Side-chain swaps in a minibinder against a Bremerella YdhG-like protein

The starting design was a helical minibinder of 73 residues, modelled with its third and fourth helices against the strands and loops of a YdhG-like domain-containing protein from Bremerella. Every structure and binding outcome described here came from computation, not experiment.

Target sequence, possibly one domain of the protein: MGNRRPSGVFSPKDLLADFPLSVRDTAQSLRKLVKEAVPDVREKAYPGWRIIGYRQSFYFAFIQPKADHVRLGFQWGTRLPDEEGLLEGEELSHIRYVPFESALDIPVDSITRLVQYASCHK

Starting binder sequence: GLYELLSGIEFTERQRELIRRIAEEGDPEALEELFRDAGEDEKKQEAAMFISILVENNPEELERDVRRFLEEQ

Helix 3 rested on target Trp76 and His94 and formed a salt bridge with Arg79. Helix 4 ran across target Tyr46, Trp49, Ile51, Phe58, Tyr59 and Phe62 and reached the loop from Leu92 to Ile95. Each design was compared with the parent sequence, meaning the best one so far, and all swaps were in the binder.

The first design had glutamate in place of Phe35, which packed on target Trp76, and lysine in place of Glu56, which lay against target Leu92 and Ile95. The pair was predicted to impair binding. No reliable pose emerged, so neither the new contacts nor the swap responsible could be identified.

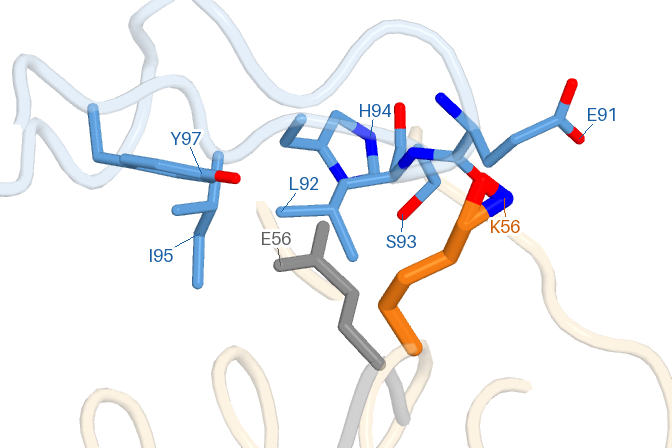
Lysine in place of Glu56 near target Leu92 to Ile95, with the old side chain gray, the new one orange and target residues blue. Here and below, any dashes link polar atoms that lie close in one sampled model; the text counts only contacts that most of the models share.

Next came phenylalanine in place of Asn57, a helix 4 residue that only grazed target Arg71 and Tyr97. This was predicted to improve binding, and the design became the parent sequence. The ring packed on target Leu92, probably covering a nonpolar surface that the small, polar asparagine had left open.

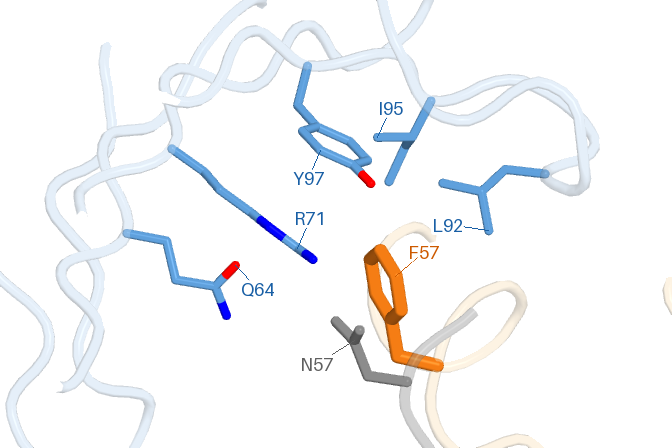
Phenylalanine in place of Asn57, with target Gln64, Arg71, Leu92, Ile95 and Tyr97.

Valine was then tested in place of Phe50, whose ring touched target Tyr46, Trp49 and Ile51. Predicted binding was essentially unchanged, and the parent sequence stayed. Valine reached only Trp49, while binder Ile53 picked up target Ile51, suggesting that a large ring was dispensable here.

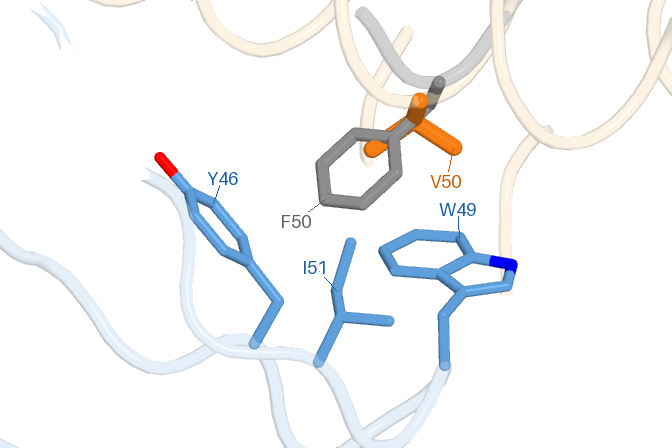
Valine in place of Phe50, with target Tyr46, Trp49 and Ile51.

Another design combined methionine in place of Leu5, glutamate in place of Phe35, isoleucine in place of Phe50 and lysine in place of Arg68. Phe35 had packed on target Phe58 and Trp76, and Phe50 on Tyr46, Trp49 and Ile51; the other two had no consistent contact. The combination was predicted to improve binding greatly and became the parent sequence. Glu35 kept the packing while adding a hydrogen bond to target Trp76 and a salt bridge with Lys122. Met5 and Ile50 lay on target Trp49, which also gained a hydrogen bond from binder Glu61, and Lys68 made no steady contact. The added polar bonds plausibly helped, although no single swap could be credited.

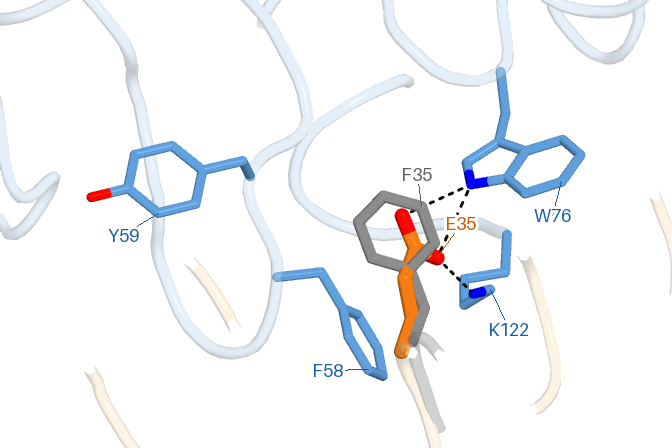
Glutamate in place of Phe35, with target Phe58, Tyr59, Trp76 and Lys122.

Arginine was put in place of Glu56, which by now packed along target Leu92 to Ile95 and hydrogen-bonded to the Ser93 and His94 side chains and the backbone from Ser93 to Ile95. The swap was predicted to impair binding severely. Arginine left these contacts for a salt bridge with target Glu90. The loop probably favored a carboxylate that could accept its hydrogen bonds, a role arginine cannot fill.

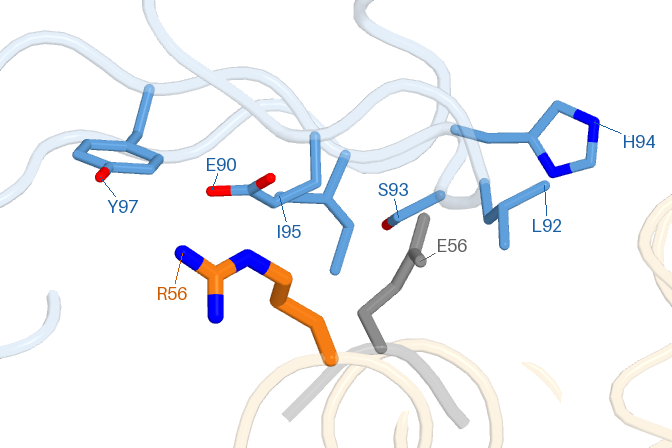
Arginine in place of Glu56, with target Glu90, Leu92 to Ile95 and Tyr97.

The following design carried proline in place of Glu32, aspartate in place of Gln45, serine in place of Met49 and leucine in place of Ile50. On the target, Glu32 had engaged Trp76 and Arg79; Gln45, Arg55, Phe58 and Tyr59; Met49, Tyr46, Ile51 and Tyr59; and Ile50, Trp49. Together the swaps were predicted to impair binding heavily. Asp45 paired with target Arg55 and Ser49 bonded to Gln75, but serine no longer covered Tyr46 or Ile51. That lost packing, or proline's strain on helix 3, may have outweighed the new bonds.

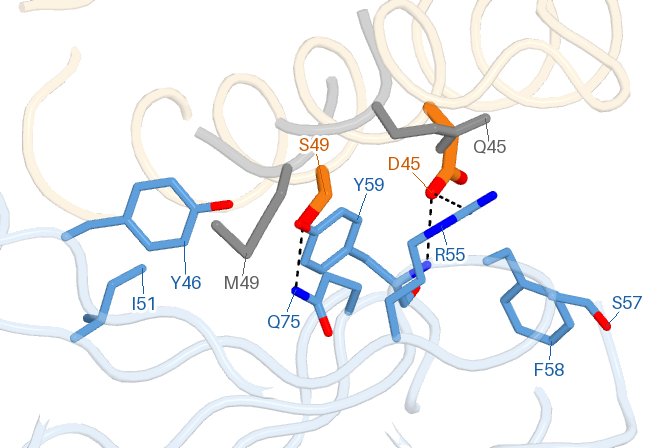
Aspartate in place of Gln45 and serine in place of Met49, with target Tyr46, Ile51, Arg55, Phe58, Tyr59 and Gln75.

Lysine in place of Arg16, which lacked steady contacts, was tried with phenylalanine in place of both Glu35 and Ile50 and aspartate in place of Phe57. The latter three had held target Phe58, Trp76 and Lys122; Trp49; and Leu92 and Ile95, respectively. Predicted binding fell sharply. The binder adopted a different pose, with Phe35 on target Gly48 and Trp49, Phe50 near Trp76 and His94, and Asp57 paired with Arg55. Losing polar bonds at position 35 and nonpolar packing at 57 may have unsettled the original arrangement.

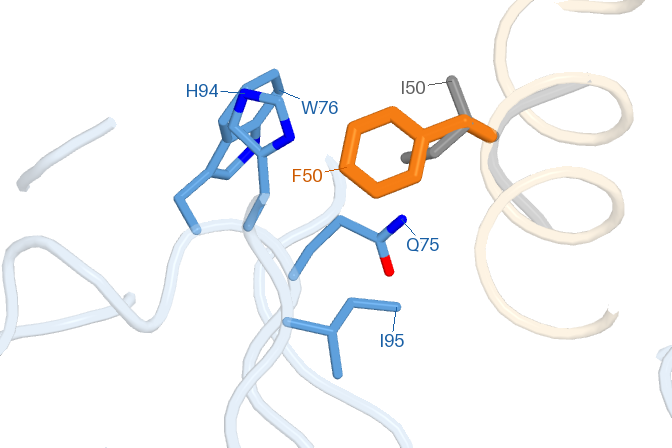
Phenylalanine in place of Ile50, with target Gln75, Trp76, His94 and Ile95 and the old binder superimposed on the new pose.

A further design had leucine in place of Ile50, aspartate in place of Ser52, methionine in place of Leu54 and arginine in place of Glu61. Ser52 had hydrogen-bonded to target Gln75 and His94, while the others packed on, brushed or bonded to Trp49. This set was predicted to impair binding substantially. Leu50 and Met54 packed on target Trp49 and Asp52 kept serine's partners, but Arg61 made no lasting contact and binder Glu56 lost its bond to the target Ile95 backbone. A second carboxylate so near Glu56 may have disturbed its hold.

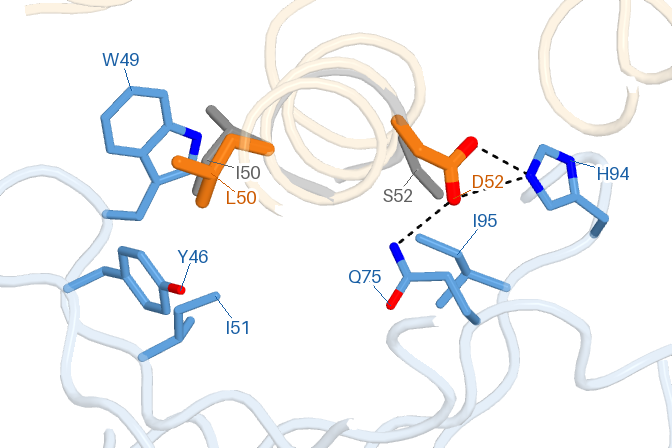
Aspartate in place of Ser52 and leucine in place of Ile50, with target Tyr46, Trp49, Ile51, Gln75, His94 and Ile95.

Isoleucine in place of both Gly39 and Glu40 accompanied arginine in place of Glu42 and leucine in place of Glu56. The first three had only skimmed target Ser57 or Arg55, whereas Glu56 was bonded into the Ser93 loop. A large loss of binding was predicted, and no dependable pose was found. Leucine's inability to form glutamate's hydrogen bonds was one possible cause among the four changes.

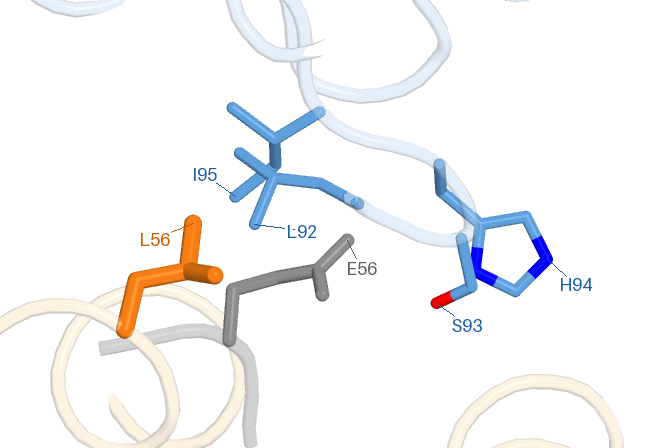
Leucine in place of Glu56, with target Leu92 to Ile95.

Methionine alone was then put in place of Glu56, the hydrogen-bond partner of that same target loop. It was predicted to impair binding. Methionine still packed along target Leu92 to Ile95 but made none of the hydrogen bonds, implying that filling the space was not enough.

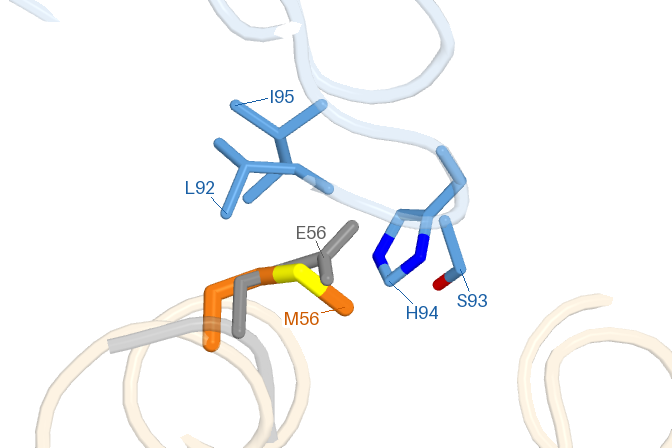
Methionine in place of Glu56, with target Leu92 to Ile95.

Leucine was introduced in place of both Pro28 and Val55, which made only glancing contact with target Trp76 and His94, respectively. These swaps were predicted to improve binding and were carried into the parent sequence. Leu28 packed on target Trp76, Ser93 and His94, while Leu55 remained marginal. The longer reach from helix 3 was the likelier explanation, though neither swap was tested alone.

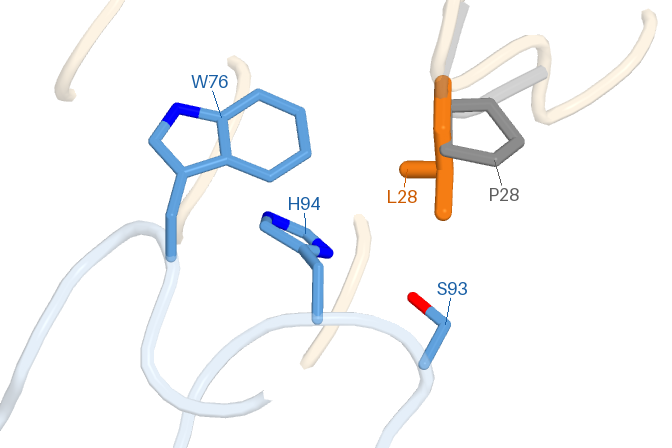
Leucine in place of Pro28, with target Trp76, Ser93 and His94.

The next design had arginine in place of Glu32, which packed on target Trp76 and Lys122 and paired with Arg79, and valine in place of Ile50, which touched target Trp49. Predicted binding held about level, so the parent sequence was retained. Valine kept its contact. Arg32 stayed on target Trp76 and bonded to the Lys122 backbone, perhaps offsetting the like charge it brought near Arg79.

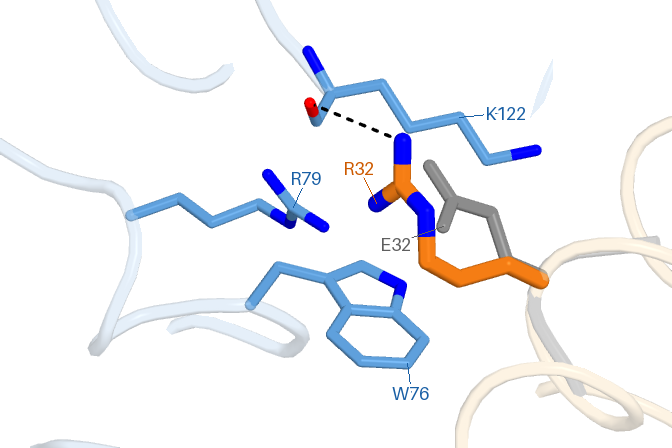
Arginine in place of Glu32, with target Trp76, Arg79 and Lys122.

Phenylalanine in place of Leu31 and aspartate in place of Glu42 were combined with tyrosine in place of both Glu46 and Leu54. Leu31 had packed on target Trp76 and His94, and Glu46 had touched target Tyr59 and bonded to Lys44 and Tyr46; Glu42 and Leu54 had brushed Arg55 and Trp49. The design was predicted to impair binding. Phe31 kept leucine's partners, Asp42 paired with target Arg55, and both tyrosines reached Trp49. Losing the salt bridge to target Lys44 and binder Glu61's bond to Trp49 may have cost more than these contacts returned.

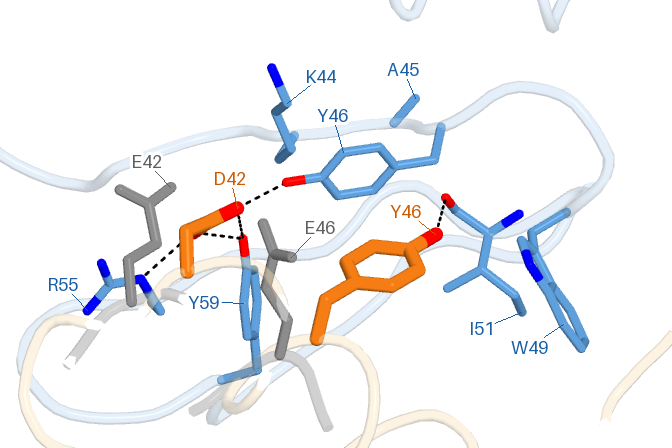
Tyrosine in place of Glu46 and aspartate in place of Glu42, with target Lys44, Tyr46, Trp49, Ile51, Arg55 and Tyr59.

Phenylalanine in place of Leu54, at the edge of target Trp49, was paired with methionine in place of the loop-bonded Glu56. Binding was predicted to be greatly impaired. Met56 again packed without hydrogen bonds. Phe54 lay on target Trp49, but binder Glu61 lost its bond there, as it had with tyrosine at 54, hinting that a ring crowded this spot.

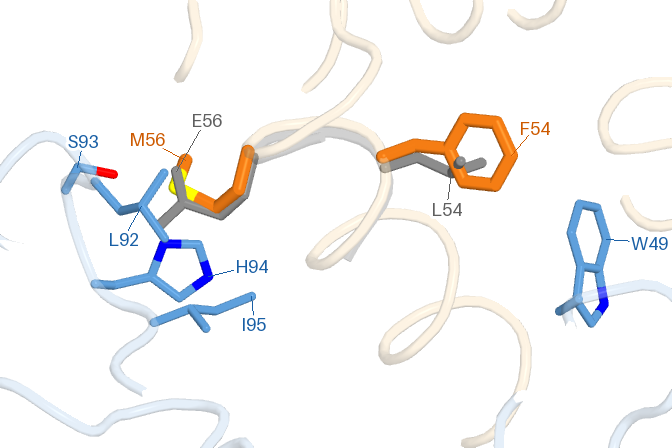
Methionine in place of Glu56 and phenylalanine in place of Leu54, with target Trp49 and Leu92 to Ile95.

Alanine in place of Leu2, phenylalanine in place of Leu28, leucine in place of Glu42 and glutamate in place of Ser52 were made together. Leu2 and Glu42 had grazed target Trp49 and Arg55, Leu28 had packed on Trp76, Ser93 and His94, and Ser52 had bonded to Gln75 and His94. The prediction was for much weaker binding, without a trustworthy pose. Two enlarged side chains beside target His94 might have clashed, but there were no contacts to confirm it.

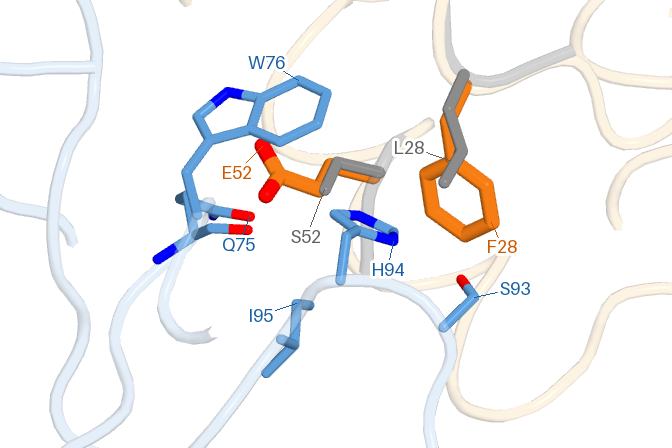
Glutamate in place of Ser52 and phenylalanine in place of Leu28, superimposed on the parent pose, with target Gln75, Trp76 and Ser93 to Ile95.

Phenylalanine was put in place of Met49, which covered target Tyr46, Ile51 and Tyr59, and leucine in place of Phe57, which covered target Leu92 and Ile95. Little changed in predicted binding, and the parent sequence stood. Phe49 also reached target Gly53, Phe62 and Gln75, whereas Leu57 merely brushed Gln64, so a gain and a loss may have cancelled.

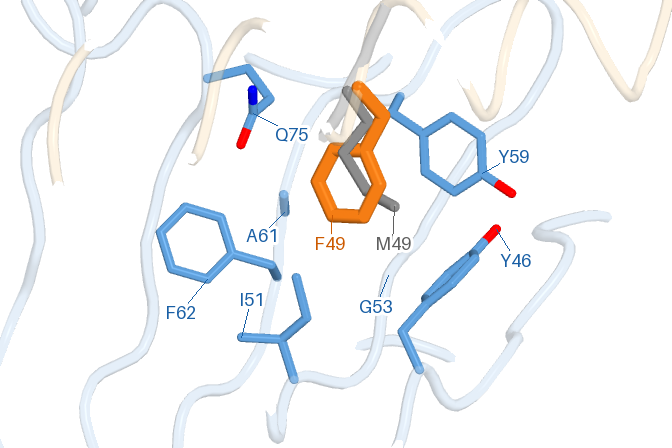
Phenylalanine in place of Met49, with target Tyr46, Ile51, Gly53, Tyr59, Phe62 and Gln75.

The best design overall carried Met5, Leu28, Glu35, Ile50, Leu55, Phe57 and Lys68. Its interface was modelled with confidence, and it was predicted to bind far better than the starting design.

Final binder sequence: GLYEMLSGIEFTERQRELIRRIAEEGDLEALEELERDAGEDEKKQEAAMIISILLEFNPEELERDVRKFLEEQ

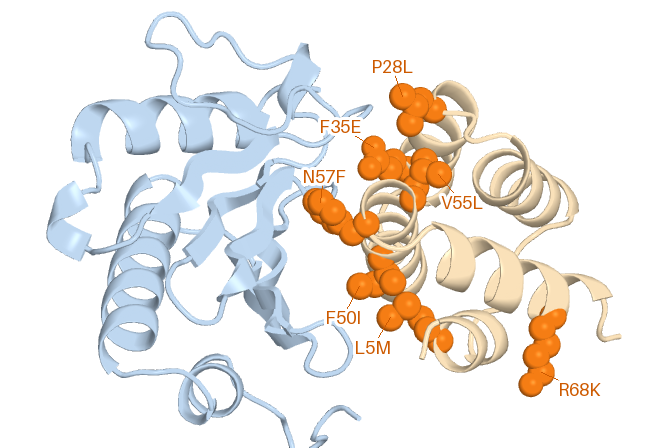
The final complex, with the target pale blue, the binder pale orange and side chains that differ from the start as orange spheres.

The predictions most clearly favored glutamate at binder position 56, hydrogen-bonded to the target's Ser93 to Ile95 loop, beside phenylalanine at 57 on target Leu92 and Ile95. Evidence from combined swaps supported leucine at 28 against target Trp76 and His94, glutamate at 35 for Trp76 and Lys122, glutamate at 46 for Lys44 and Tyr46, and a small serine at 52 for Gln75 and His94. Position 49 suited a large nonpolar side chain over target Tyr46, Ile51 and Tyr59, while isoleucine or valine sufficed at 50 against Trp49. The predictions argued against basic or nonpolar residues at 56 and, less certainly, against acids at 52 and aromatic rings at 54.